# Editing a minibinder against an OstA-like domain

## The starting design

The starting design is a 65-residue minibinder that lays two strands against an organic solvent tolerance-like (OstA-like) N-terminal domain-containing protein from unclassified Gammaproteobacteria. All structures, and all verdicts on whether an edit helps binding, are computed rather than measured.

Target: MRFNSSVTTRVAMSQFNQVKTKLALGLISLGALSFFISSHGAENLPVDWNLDGELSVTIEDDRRIVNMADNVRVTQGSLLITGDTAVFEYTIDTEELIRITMHGTPVEYQQQLDGDEGNVTGNSDTLILYSDELTAESIVEMIGNAFIQSPTSTMKCATITYVTERDLIREAEGPCEGALSSAPGQ

Starting binder: MEAEFELGDGVRLENLENSEDILKFIITDEDDNSAILTFKKDGTVIFKDEGDIVDLVVIVEDPEE

The predicted pose of the binder on its target:
């Protein structure tokens, strides 16, 4: 998945209580909103986030790492993911969001499918969200006590890899139990 | 029509084909045994066990309409 938003991180000097809030809100500027245009013909959907705890940024070689704590929520369009912590990874050169990794007890996932095709929900111990480099489609990897329910599938597995735009289980690893039904290509 | 399944430890399911007419998965175990699960547009579900996968249960049901 290509995340079609920008994250601007700035540290504002303020009162002690506002330091935690200001790390999330200290980005007040006239240029606070930035959007990525990521694929041919498609409009960008911004990735937004919210958290109750601390946010920290580290720079490692080729990446900017944003760590988020306490009740993290990530949204993109109808996609909503909630968990205890999250790590956002960006390229330094192009500032492109590469991957979101979330941990929770559990991480919860939900999304509305296009064209009134229904809803998808799921949960797992760890969830990794990224864009497939070839198709630009959003890939969700659910790791540990993975569960997903969609109009075409219900699965509990050790690991599930799901393609959001297609409502497609790309891969699953046992132990599993579940059911699949026919949903010829979308 | 549905396919209900249980996969044991080390048994993987992977999508092989996702087209307008066919949705196909391969199921493999740690010993390289495999089985193919196919869903067709007409509602047909085909399960073909090419080997004796241990710890795999597949039930193809016509959900009573």
């Amino acid at each position: 998945m290509r995340f079609n938003s920008s994250v601007t991180t700035r540290v504002a000097m303020s009162q002690f209580n506002q330091v935690k809030t200001k790390l999330a809100l200290g980005l007040i500027s006239l240029g606070a909103l930035s959007f990525f245009i990521s694929s041919h013909g498609a409009e960008n959907l911004p990735v937004d986030w919210n958290l109750d705890g601390e946010l920290s940024v580290t720079i490692e070689d080729d990446r900017r790492i944003v760590n988020m704590a306490d009740n993290v929520r990530v949204t993109q369009g109808s996609l909503l993911i909630t968990g205890d912590t999250a790590v956002f990874e960006y390229t330094i050169d192009t500032e492109e969001l590469i991957r979101i990794t979330m941990h929770g007890t559990p991480v919860e996932y939900q999304q509305q499918l296009d064209g009134d095709e229904g809803n998808v929900t799921g949960n797992s111990d760890t969830l990794i969200l990224y864009s497939d480099e070839l198709t630009a489609e959003s890939i969700v990897e659910m790791i540990g006590n993975a569960f997903i329910q969609s109009p075409t599938s219900t699965m509990k597995c050790a690991t599930i890899t799901y393609v959001t735009e297609r409502d497609l289980i790309r891969e699953a690893e046992g132990p599993c139990e579940g059911a699949l039904s026919s949903a010829p290509g979308q | 029509m549905e396919a209900e399944f249980e996969l044991g430890d080390g048994v993987r399911l992977e999508n092989l084909e996702n087209s307008e007419d066919i949705l196909k998965f391969i199921i493999t175990d740690e010993d390289d045994n495999s089985a193919i699960l196919t869903f067709k547009k007409d509602g047909t579900v085909i399960f073909k066990d090419e080997g004796d996968i241990v710890d795999l249960v597949v039930i193809v049901e016509d959900p009573e309409e």

Below, residues numbered up to 65 are the binder's, and higher numbers are the target's. In the first strand, A3, F5 and L7 form backbone hydrogen bonds with L180, G178 and C176. Loop residue V11 and second-strand residues L13 and N15 do likewise with G174, A172 and R170. F25 and F39 rest against L180. Each mutant is compared with the parent, the best design so far.

## L7F

L7 touches C176 as well as pairing with its backbone. The predicted outcome of L7F is improved engagement, and the mutant becomes the parent. F7 keeps both interactions and reaches G174, while F5 gains contact with E177. The ring probably covers surface that glycine, lacking a side chain, leaves open.

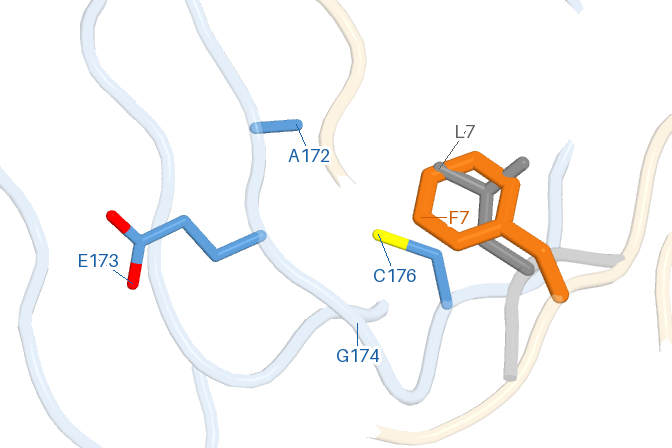
L7F beside target A172, E173, G174 and C176, with the old side chain gray, the new one orange and target residues blue. These views use one predicted model apiece and draw its polar contacts as dashes; only those that persist from model to model count as bonds in the text.

## F39P

F39, in the fourth strand, lies against L180, S181 and S182. The mutant is predicted to be a far looser binder than the parent. No reliable complex emerges. Proline removes both the aromatic ring and a backbone NH, so it may damage the contact and the strand together.

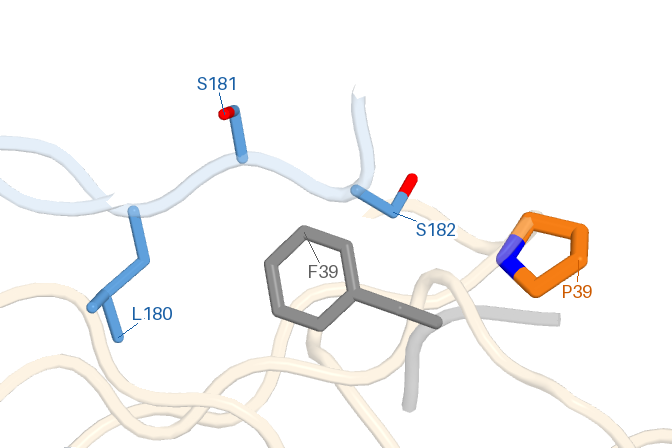
F39P laid onto the parent's pose, with target L180, S181 and S182.

## F5H

F5 spreads across M155 and E177 through L180. The F5H mutant is expected to bind much worse, and its placement becomes uncertain. Histidine is also a ring, but its polar nitrogens presumably suit the greasy M155 and L180 poorly.

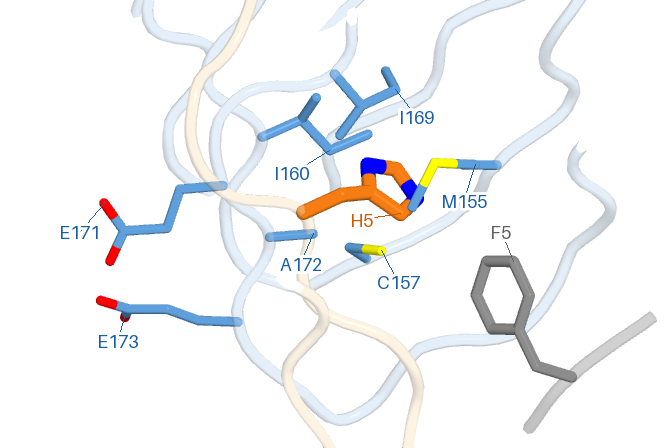
F5H laid onto the parent's pose, with target residues including M155, I169 and A172.

## K40H

K40, in the fourth strand, only grazes S182. With K40H, the binder is predicted to bind better, and the edit is kept. H40 makes no lasting target contact, although L23 now meets S182. The contacts do not clearly explain the gain.

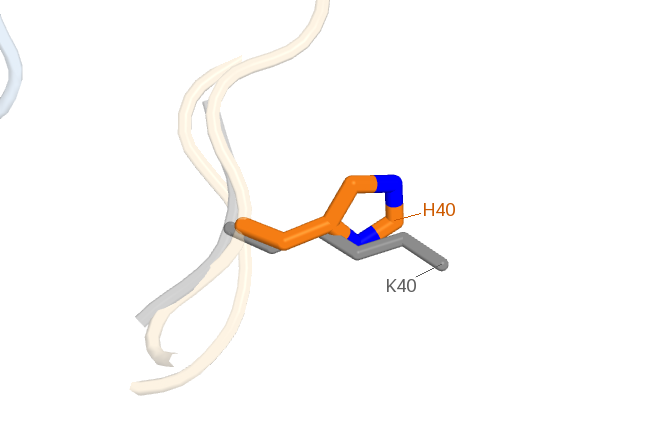
K40H, with no target residue near enough to draw.

## F5W/L23R

F5 covers the M155/L180 patch, and third-strand L23 touches S182. Grafting F5W/L23R onto the parent greatly loosens its predicted grip. W5 retains most contacts but loses A179, R23 merely brushes several residues, including R166 and L168, and M1 gains a backbone bond to S182. Tryptophan may be too bulky, or arginine unwelcome near R166; the pair cannot tell us which.

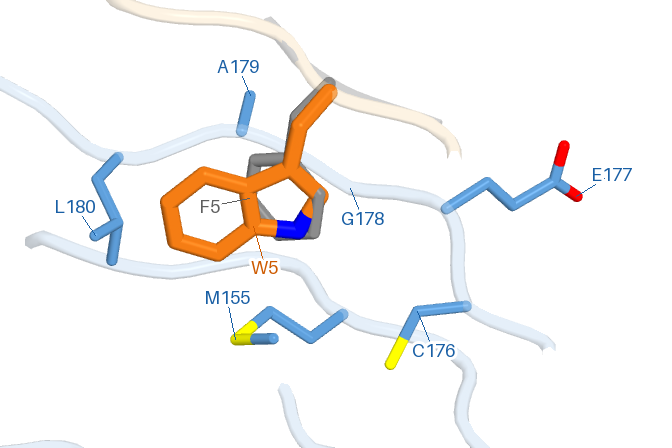
F5W with target M155 and C176 through L180.

## E4R/F5L

E4, in the first strand, skims G178 and A179, beside the broad footprint of F5. The computed outcome is an improvement, and both edits carry forward. R4 remains peripheral. L5 keeps the G178 backbone bond and the L180 contact, F25 gains L168, and a salt bridge from R12 to E171 disappears. Leucine may fit more comfortably, or arginine may complement nearby E177, but neither edit is tested alone.

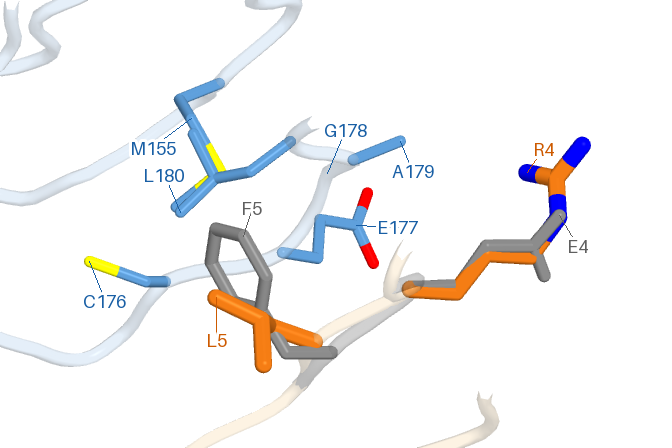
E4R/F5L with target M155 and C176 through L180.

## L13K

L13 pairs with the backbone of A172. This mutant is expected to bind far more loosely than the parent. It yields no trustworthy pose. Lysine could make the same backbone bond, so the likelier problem is a charge in nonpolar surroundings.

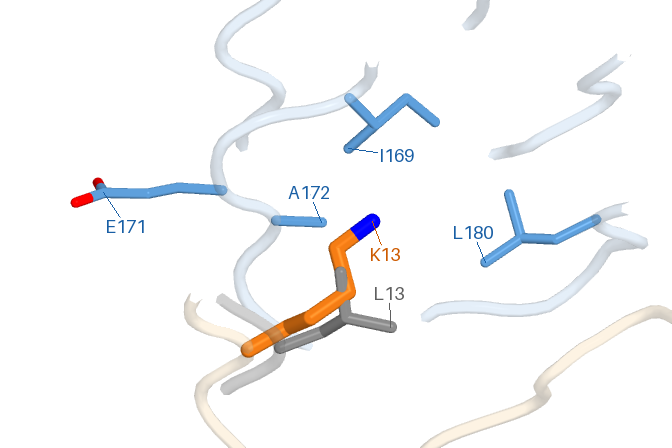
L13K laid onto the parent's pose, with target I169, E171, A172 and L180.

## A3I

A3 hydrogen-bonds to the backbone of L180. The A3I mutant is predicted to bind worse. The bond survives, but isoleucine adds no packing, and neighboring E2 trades S181 for A179. The branched side chain may nudge the end of the strand aside.

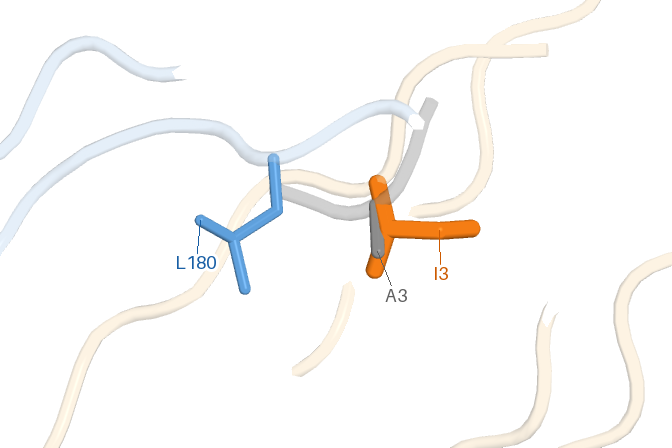
A3I beside target L180.

## L23F/F39Y

L23 now lightly touches L168 and S182, while F39 lies along L180 through S182. With this pair, predicted binding ends up about as before, so the parent stays. The pose shifts and F23 meets G185. Y39 keeps the old contacts, adds P184 and hydrogen-bonds to the L180 backbone. Unlike proline, tyrosine preserves the ring, which may explain why it is tolerated.

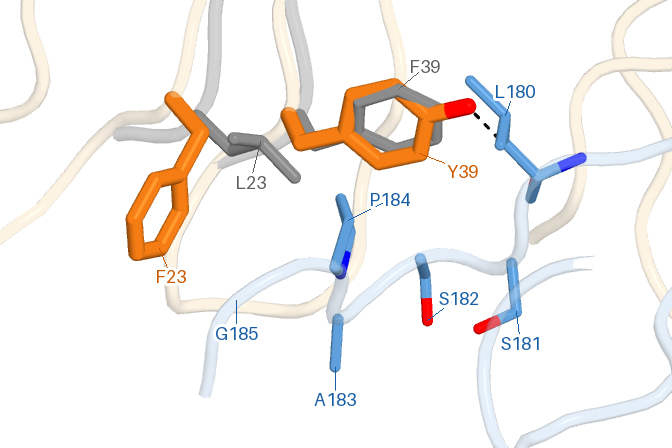
L23F/F39Y with the old binder laid onto the new pose, beside target L180 through G185.

## L13M/K41L

L13 supplies the A172 backbone bond, and loop residue K41 has no persistent target partner. These edits leave the modelled grip essentially unchanged and are not kept. M13 retains the bond and nestles against A172 and L180, while L41 stays uninvolved. Set beside lysine, methionine suggests that this position accepts a long chain if it is nonpolar.

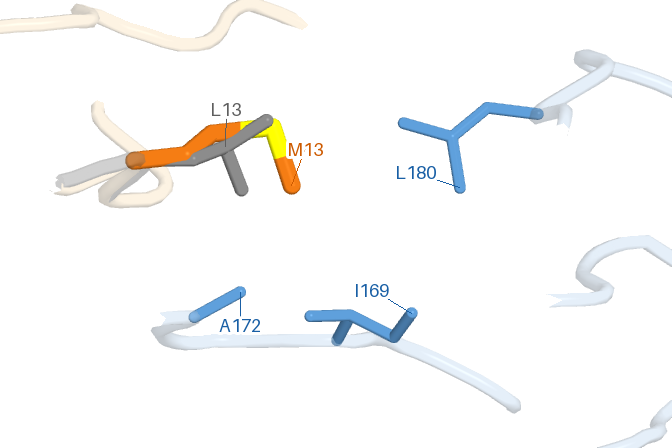
L13M with target I169, A172 and L180.

## E14I/E64N

Second-strand E14 sits close to the like-charged E171, whereas E64, in the tail, has no regular target contact. The predicted outcome is stronger engagement, giving a new parent. I14 leans on E171, R12 regains its salt bridge to E171, and L13 touches A172. N64 stays uninvolved. Relief of repulsion by a strand-favoring residue is the plausible cause, though E14I is not isolated.

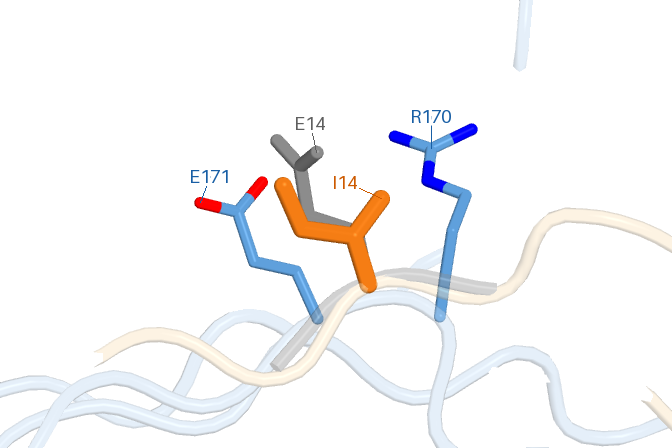
E14I with target R170 and E171.

## E2Q/V11N

E2 rests against S181, and V11 bonds to the backbone of G174. The mutant is modelled as a far weaker binder than the parent. It cannot be placed with confidence. Asparagine may alter the loop that presents this bond, but E2Q could also contribute.

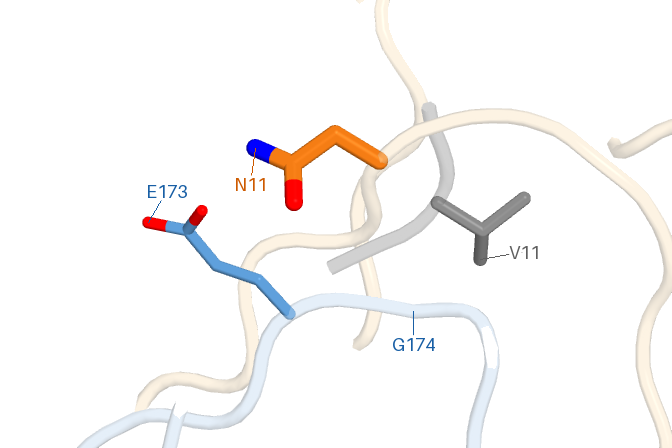
V11N laid onto the parent's pose, with target E173 and G174.

## R12M/H40N

R12 forms the E171 salt bridge and touches E173, while H40 has no stable target contact. This mutant is predicted to bind much worse. No dependable complex is found. Losing a positive charge beside two glutamates is a reasonable explanation, but position 40 has already mattered without direct contact.

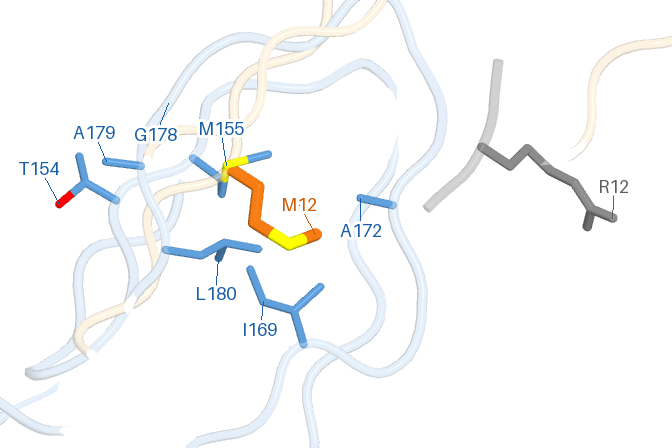
R12M laid onto the parent's pose, with target residues including M155, I169, A172 and L180.

## L23I/D49E

L23 grazes L168 and S182, and fifth-strand D49 does not engage the target. With these edits, the binder is expected to bind about as well as before, and the parent stays. The pose shifts, but I23 makes the same light contacts and E49 gains none, consistent with conservative changes at the margins.

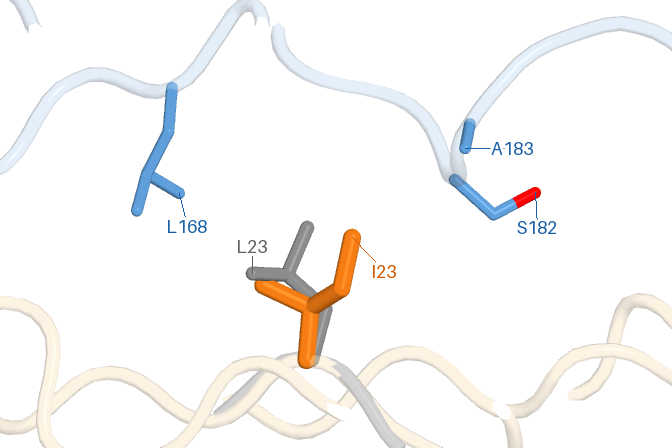
L23I with the old binder laid onto the new pose, beside target L168, S182 and A183.

## F25L

F25, in the third strand, spans L168 and L180. Introducing F25L loosens the predicted grip. L25 hardly reaches L180 and misses L168, and L13 loses its packing against A172. Leucine seems too small to bridge the two target leucines.

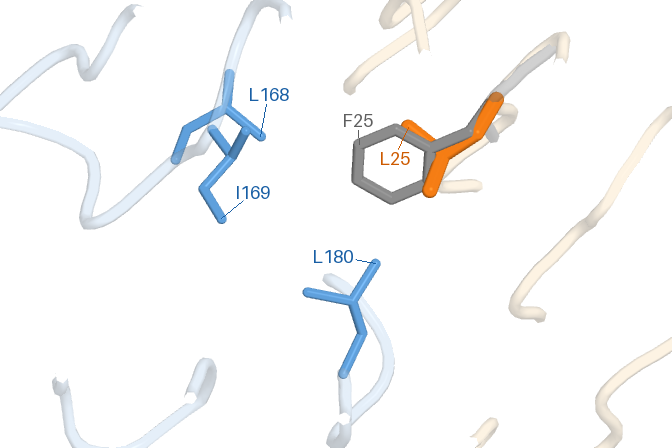
F25L with target L168, I169 and L180.

## F47V/I53V

Neither fifth-strand F47 nor loop residue I53 contacts the target consistently. The computed outcome is no appreciable change, and the edits are not kept. Both valines remain outside the interface, which probably explains the tolerance. Elsewhere, R12 gains a salt bridge to E173 and L13 loses its packing against A172.

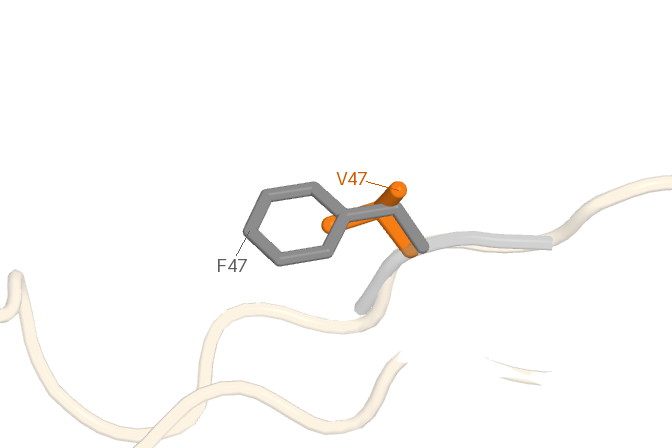
F47V, with no target residue near enough to draw.

## The final design

The best design combines E4R, F5L, L7F, E14I, K40H and E64N. It is predicted to bind far better than the start, through a confidently modelled interface in which L5 touches M155 as well as L180.

Final binder: MEARLEFGDGVRLINLENSEDILKFIITDEDDNSAILTFHKDGTVIFKDEGDIVDLVVIVEDPNE

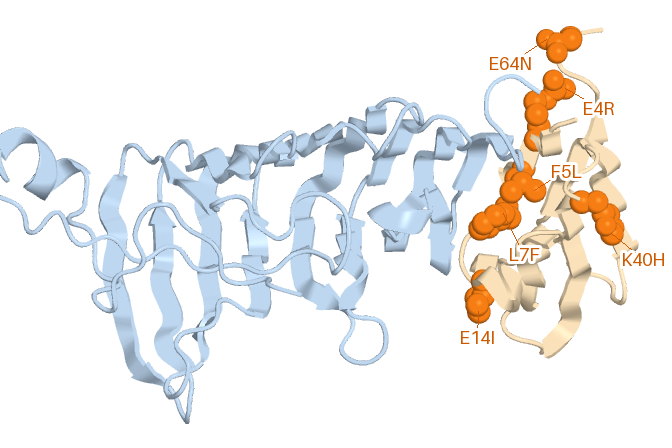
The final complex, with the target pale blue, the binder pale orange and side chains changed from the start as orange spheres.

## What this target wants

The predictions favor two strands and their connecting loop pairing with the target backbone through binder positions 3, 5, 7, 11, 13 and 15. They favor small alanine at 3, leucine at 5, phenylalanine at 7, and leucine or methionine at 13. Behind these, phenylalanine at 25 spans L168 and L180, and an aromatic ring at 39 covers L180 and S181.

Near E171 and E173, the favored design has arginine at 12 and uncharged isoleucine at 14. It also keeps valine at 11 and histidine at 40. The evidence for leucine at 5 and for positions 11, 12 and 14 comes from paired edits, and the benefit at 40 is unexplained.

The predictions disfavor histidine at 5, lysine at 13, proline at 39, isoleucine at 3 and leucine at 25. The pairs F5W/L23R, E2Q/V11N and R12M/H40N are also best avoided. Extra contacts alone do not ensure a predicted gain.